Student: A phenylalanine sits among the charged side chains of this site, on a nuclear transport factor 2 family protein from Hyphomicrobiales. What does such a surface ask of a 69-residue minibinder?

The target is: MAKSTETITDANRTLMQQIFAGLAQGDGALLFESMTDDVRWRIIGTTNWSKTYEGKQAILRDMIGEVRAILAERIRLVPQRFIADGELVAVEARGDSVTKAGVPYRNEYCMVFRIVGDQIAEVTEYNDTQLIVTVFEDRATLKAGQ

The starting binder is: MKLSKELKEEVERLIKETIKELNIADFAEIYLDVAYKLLKSGAISTPEETQAALKYIKRVLAKMGIYPG

Backbone model:
Amino acid sequence: MAKSTETITDANRTLMQQIFAGLAQGDGALLFESMTDDVRWRIIGTTNWSKTYEGKQAILRDMIGEVRAILAERIRLVPQRFIADGELVAVEARGDSVTKAGVPYRNEYCMVFRIVGDQIAEVTEYNDTQLIVTVFEDRATLKAGQ
Amino acid sequence: MKLSKELKEEVERLIKETIKELNIADFAEIYLDVAYKLLKSGAISTPEETQAALKYIKRVLAKMGIYPG
Repeated sequence: MAKSTETITDANRTLMQQIFAGLAQGDGALLFESMTDDVRWRIIGTTNWSKTYEGKQAILRDMIGEVRAILAERIRLVPQRFIADGELVAVEARGDSVTKAGVPYRNEYCMVFRIVGDQIAEVTEYNDTQLIVTVFEDRATLKAGQ
Repeated sequence: MKLSKELKEEVERLIKETIKELNIADFAEIYLDVAYKLLKSGAISTPEETQAALKYIKRVLAKMGIYPG
């Protein structure tokens, strides 16, 4: 039986609130477990990270896991606002982390999640791409952490 | 799907190594880090292998008293 758009919207907002309750504490397990096997995660821009990661394994292997390897601790993603409409939930969030080299990394995000059933099928991550370049790709910043 | 004895031993080794290296007992930290290392090394690659490994990681952590937060 089809659910109303209002019911679907409320369920999707609640799911993302639960996921970000974990992410705000650096706990990404529910996020990962809530993805479909064929999920797509796109990071906007033209940085070294700016691509579409295809599949749950690739997202962990090539995006999430690589970021975790660079950071001293897991990033805390603190939600600021949830905007839900049907299958879509946009989450404004702030990141709080530091690299193993001691460089602060506090990005700002708007992440648009598309949810089918109770699983994330698609994510578009909008962020401060200049900060990514500065922290992860700038030679002077990379050397500062030595 | 059934994990080989060799892969089970590797999962257990990585769990202990992660706890020691990071001085942590946090479920999410260990769970994601071990899964990442298995994928990165090529010890698992398919969705079926990944799901079986994740299930086994959870089982080992539960025996150690480490649960999702």

Tutor: We can compare each mutant with the baseline, meaning the best design so far. Every structure and effect here is computed rather than measured, resting on how a model predicts and rates the interface.

Student: What happens with aspartate in place of the binder's Glu29? That glutamate, on helix 2, forms a salt bridge with target Arg74 and a backbone hydrogen bond with target Arg68.

Tutor: Predicted binding is improved, and this becomes the baseline. Asp29 forms salt bridges with both arginines. The shorter side chain probably holds the same negative charge where the two can share it.

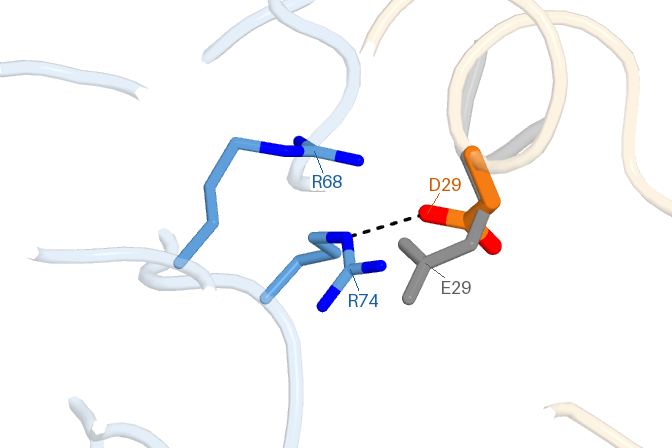
Aspartate (orange) in place of binder Glu29 (gray), with target Arg68 and Arg74 in blue. In every panel, a dashed line is a polar contact in that particular model; the text follows the consensus of the predictions, so the two can differ.

Student: Suppose the binder has arginine in place of Ala28, glutamate in place of Thr50 and proline in place of Lys58. The old residues touch target Asp27, Gln57 and Glu33, respectively.

Tutor: Together they are predicted to diminish binding greatly. The binder has no reliable placement, so there are no new contacts to read. Proline may disrupt helix 3 while removing lysine's salt bridge, but the three effects cannot be separated.

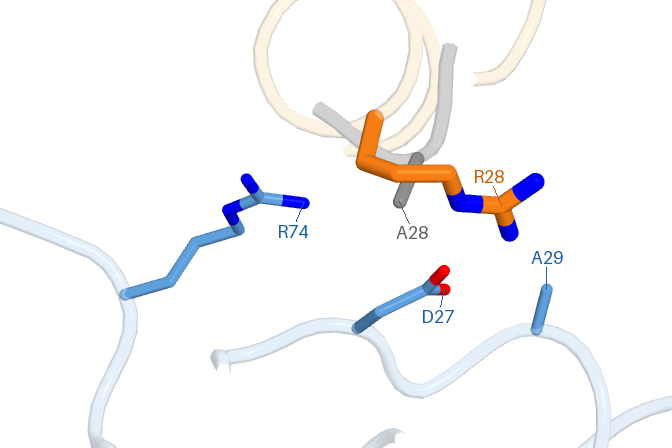
Arginine in place of binder Ala28, with target Asp27, Ala29 and Arg74.

Student: How about histidine in place of Tyr31, isoleucine in place of Leu32 and proline in place of Ala35, all on binder helix 2? On the target, the tyrosine touches Ala29 and Glu33, the leucine meets Gly28, Phe32 and Arg68, and the alanine grazes Leu60.

Tutor: Predicted binding is sharply reduced. The histidine keeps a hydrogen bond to target Glu33, and both isoleucine and proline reach target Leu60. Proline lacks the backbone hydrogen a helix needs, which makes it a plausible culprit, though an unproven one.

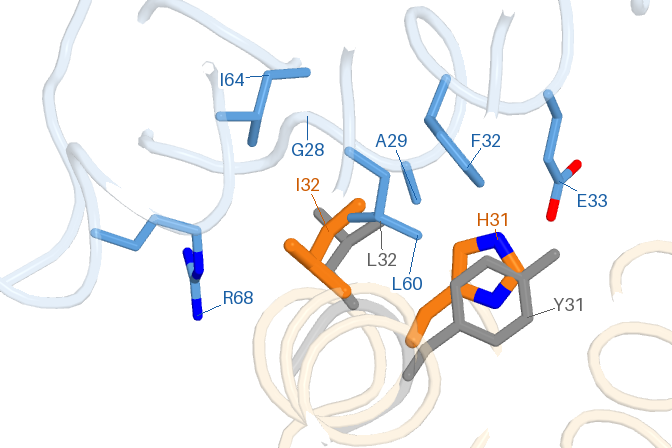
Isoleucine in place of binder Leu32 and histidine in place of Tyr31, with target residues including Phe32, Glu33 and Leu60.

Student: And a binder with serine in place of Asp29, lysine in place of Leu39 and tyrosine in place of Thr50? The aspartate bridges the target arginines, the leucine lies against target Gln57, Leu60 and Arg61, and the threonine hydrogen-bonds to that glutamine.

Tutor: This mutant is predicted to diminish binding severely, and its position on the target is uncertain. Losing an acid and putting a charge into a packed spot could both contribute, as could the tyrosine's bulk.

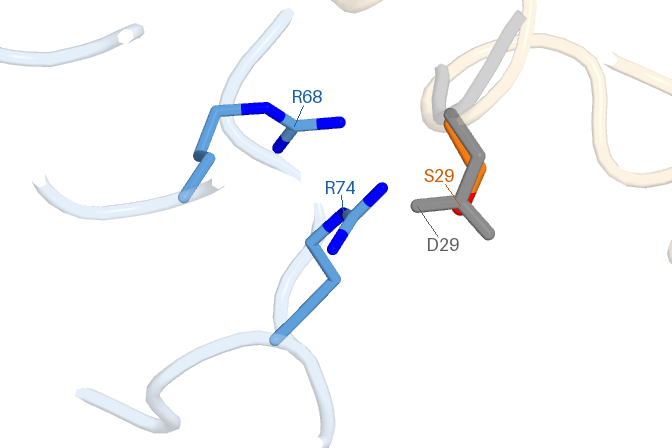
Serine in place of binder Asp29, overlaid on the earlier design's pose, with target Arg68 and Arg74.

Student: What about just phenylalanine in place of binder Leu32, which rests against the target's Gly28, Phe32 and Arg68?

Tutor: Predicted binding is reduced. The ring keeps those partners and adds target Ala29, Leu60 and Ile64, but binder Tyr36 loses target Leu60, and binder Pro47 loses target Asp37. The extra bulk may shift the surrounding fit.

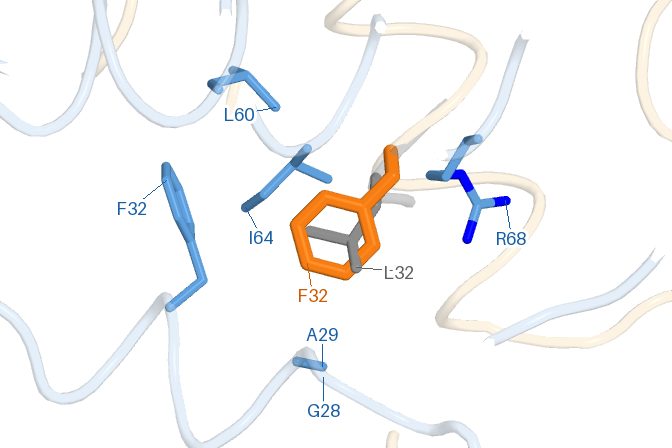
Phenylalanine in place of binder Leu32, with target Gly28, Ala29, Phe32, Leu60, Ile64 and Arg68.

Student: Farther along helix 2, what does tyrosine in place of Leu39 do? The leucine's target neighbours are Gln57, Leu60 and Arg61.

Tutor: It is predicted to diminish binding greatly. No dependable arrangement of the complex emerges, so it is only an inference that this spot suits a compact, nonpolar side chain.

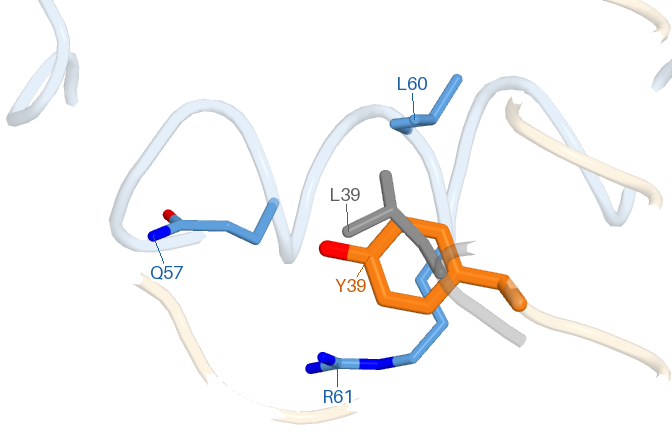
Tyrosine in place of binder Leu39, with target Gln57, Leu60 and Arg61.

Student: Consider glycine in place of Ala35, asparagine in place of Gln51 and asparagine in place of Gly69 on the binder. The alanine and terminal glycine only brush target Leu60 and Asp27, respectively, and the glutamine has no consistent partner.

Tutor: Predicted binding is improved, so all three join Asp29 in the baseline. Binder Asn51, on helix 3, hydrogen-bonds to target Asp37, and Asn69 to target Asp27, while Gly35 still hardly meets the target. The new bonds may explain the gain, but no substitution can take the credit alone.

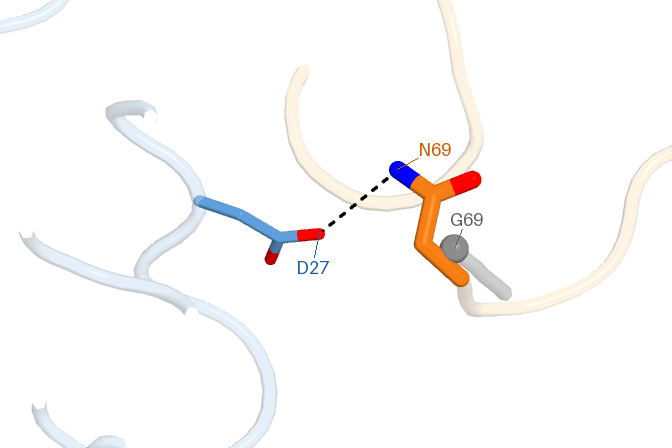
Asparagine in place of binder Gly69, with target Asp27.

Student: What comes of threonine in place of Ser45, a binder loop residue with a backbone hydrogen bond to target Gln57?

Tutor: Predicted binding is essentially unchanged, and the baseline keeps serine. Threonine makes the same bond, which presumably has little use for an extra methyl group.

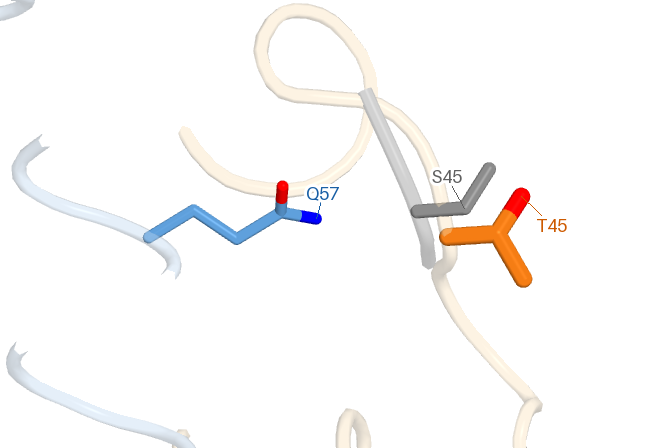
Threonine in place of binder Ser45, with target Gln57.

Student: And histidine in place of Leu54, where binder helix 3 leans on target Phe32?

Tutor: That is predicted to boost binding, and His54 enters the baseline. It still contacts the phenylalanine, perhaps benefiting from pairing ring with ring. Binder Asn51 also gains a hydrogen bond to target Lys56, and binder Tyr36 and Pro47 regain target Leu60 and Asp37. Hydrogen bonds to target Gln57 are lost, so the gain may reflect a broader resettling.

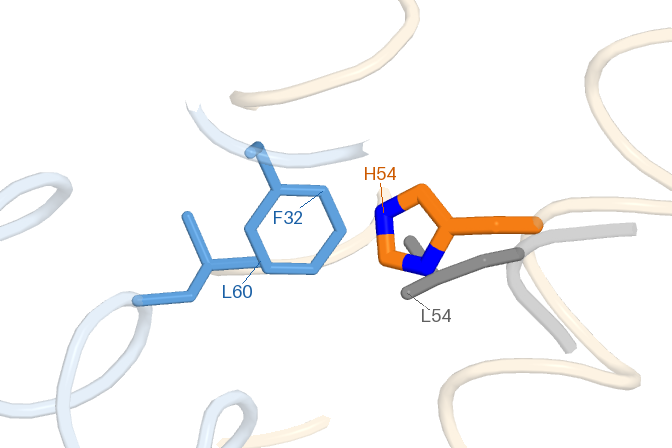
Histidine in place of binder Leu54, with target Phe32 and Leu60.

Student: Now give the binder lysine in place of Tyr36, tyrosine in place of Asn51 and threonine in place of His54. On the target, the original tyrosine covers Leu60, Arg61, Gly65 and Glu66, the asparagine bonds to Asp37 and Lys56, and the histidine touches Phe32.

Tutor: Predicted binding is greatly reduced, and the binder docks differently. The lysine now meets target Asp10 and Thr14, the new tyrosine lies around target Ala21 to Asp27, and the threonine bonds to target Gln18. Removing several anchors at once probably undermines the original fit.

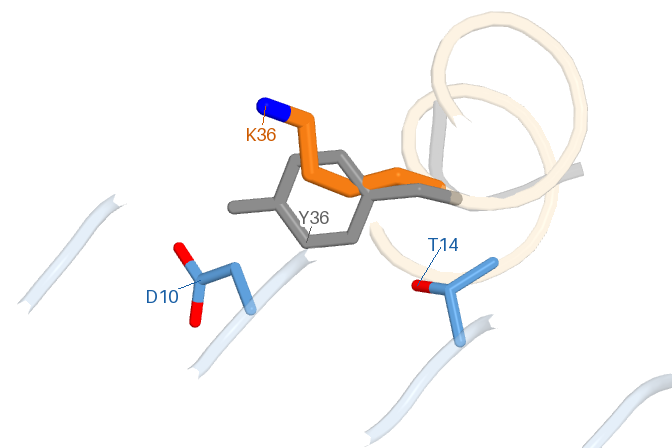
Lysine in place of binder Tyr36, with the old binder overlaid on the new pose, near target Asp10 and Thr14.

Student: What about glutamine in place of binder Asp29, the salt-bridge partner of target Arg68 and Arg74?

Tutor: The substitution is predicted to diminish binding sharply. Glutamine touches Arg74 but, being neutral, forms neither bridge. Taken with the glutamate comparison, this suggests that both negative charge and short reach matter.

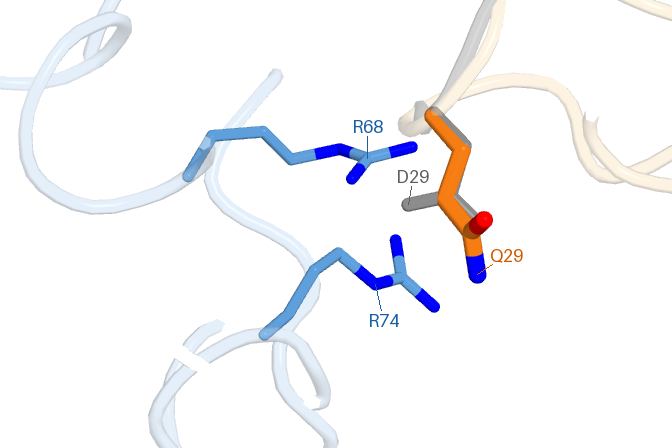
Glutamine in place of binder Asp29, with target Arg68 and Arg74.

Student: How does arginine in place of binder Tyr36 fare? The tyrosine spans target Leu60, Arg61 and Gly65 and hydrogen-bonds to Glu66.

Tutor: Predicted binding is much reduced. Arginine retains only Leu60, and the salt bridge from binder Lys40 to target Glu66 disappears. A flexible positive chain seems a poor replacement for the flat ring, even with an acid nearby.

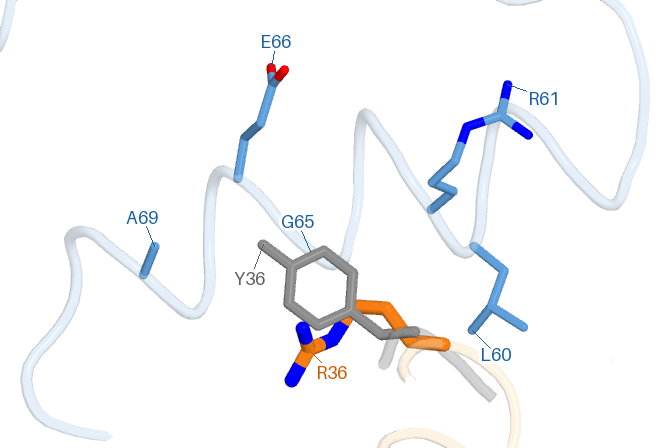
Arginine in place of binder Tyr36, with target Leu60, Arg61, Gly65, Glu66 and Ala69.

Student: And glutamine in place of Tyr36, facing the same target patch?

Tutor: Here too, predicted binding is greatly reduced. Glutamine reaches target Leu60 and Gly65 but misses Arg61 and Glu66. Tyrosine probably suits the patch by supplying a broad surface and a well-placed hydroxyl together.

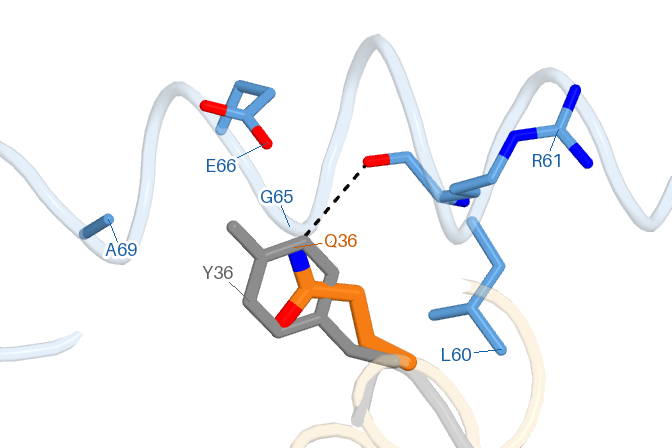
Glutamine in place of binder Tyr36, with target Leu60, Arg61, Gly65, Glu66 and Ala69.

Student: What does tyrosine in place of binder Leu32 do? In this baseline the leucine contacts target Gly28, Phe32, Leu60 and Arg68.

Tutor: It is predicted to diminish binding strongly. The new side chain packs more widely and hydrogen-bonds to the backbone of target Gly28 and Ala29. Yet binder Tyr36 loses target Leu60 and its hydrogen bond to Glu66. As with phenylalanine, a ring here appears to gain contacts at its neighbour's expense.

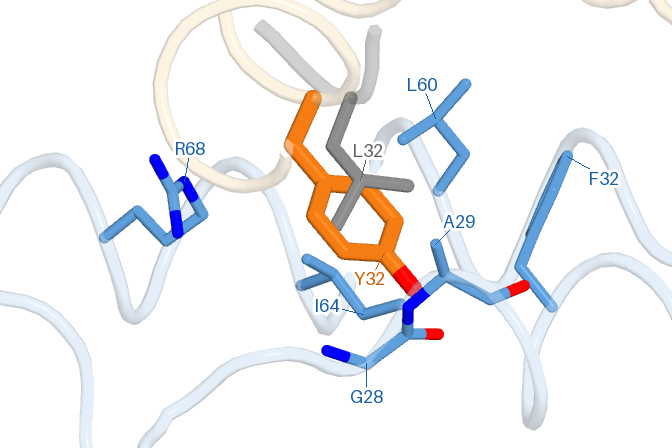
Tyrosine in place of binder Leu32, with target Gly28, Ala29, Phe32, Leu60, Ile64 and Arg68.

Student: Take tyrosine in place of Pro47, on binder helix 3 against target Asp37 and Gln57. What follows?

Tutor: Predicted binding is reduced by a wide margin. Tyrosine keeps both partners and adds target Gly55, so the local contacts don't explain it. Farther off, binder Leu32 and Tyr36 lose packing against target Arg68 and Glu66, which may signal a shifted helix 2.

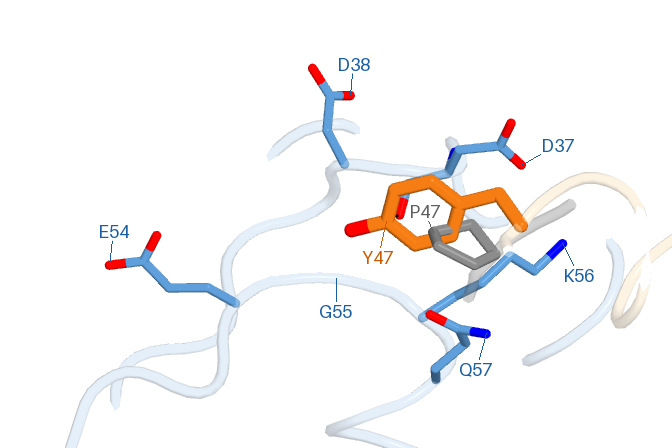
Tyrosine in place of binder Pro47, with target residues including Asp37, Gly55 and Gln57.

Student: And histidine in place of binder Thr50, which sits against target Gln57?

Tutor: This is predicted to diminish binding greatly, leaving no trustworthy placement. The ring may be too large, which would fit the earlier mutants with glutamate or tyrosine here, although those carry other substitutions.

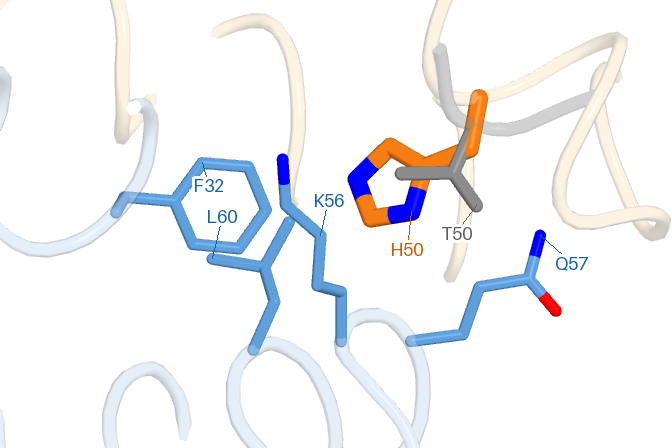
Histidine in place of binder Thr50, with target Phe32, Lys56, Gln57 and Leu60.

Student: Which design comes out best overall?

Tutor: The baseline carrying Asp29, Gly35, Asn51, His54 and Asn69. Its predicted binding is greatly improved over the start, and its interface is modelled with confidence.

Its sequence is: MKLSKELKEEVERLIKETIKELNIADFADIYLDVGYKLLKSGAISTPEETNAAHKYIKRVLAKMGIYPN

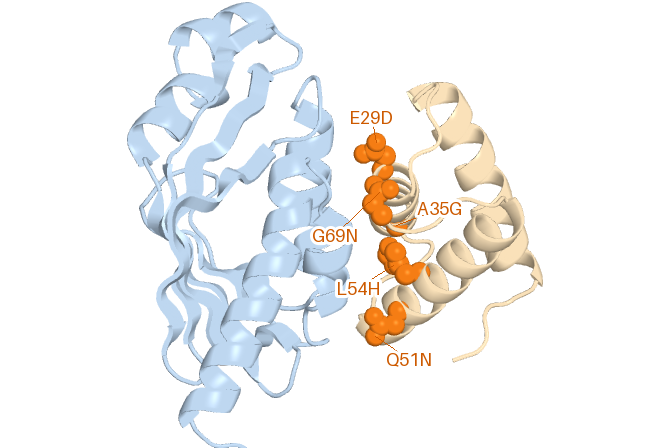
The whole final complex, with the target pale blue, the binder pale orange and side chains that differ from the start as orange spheres.

Student: So what does this target want from a binder?

Tutor: On binder helix 2, the predictions favor a short acid at position 29 for target Arg68 and Arg74, and leucine at 32 against target Phe32 and Leu60. They favor tyrosine at 36, lying across the target helix and bonding to its Glu66, and leucine at 39 beside target Gln57, Leu60 and Arg61.

On helix 3, they favor compact proline and threonine at 47 and 50, and histidine at 54 against target Phe32. Asparagine at 51 bonds to target Asp37 and Lys56, though its benefit is not separated from that of binder Gly35 and Asn69. Binder Asp26, Lys40 and Lys58 add salt bridges to target Arg74, Glu66 and Glu33, none tested alone.

The predictions argue against a neutral residue at binder position 29, flexible polar chains at 36, aromatic rings at 32, 39, 47 or 50 and, less certainly, new prolines within the helices. Extra contacts at one position seem worth little if they disturb the anchors around it.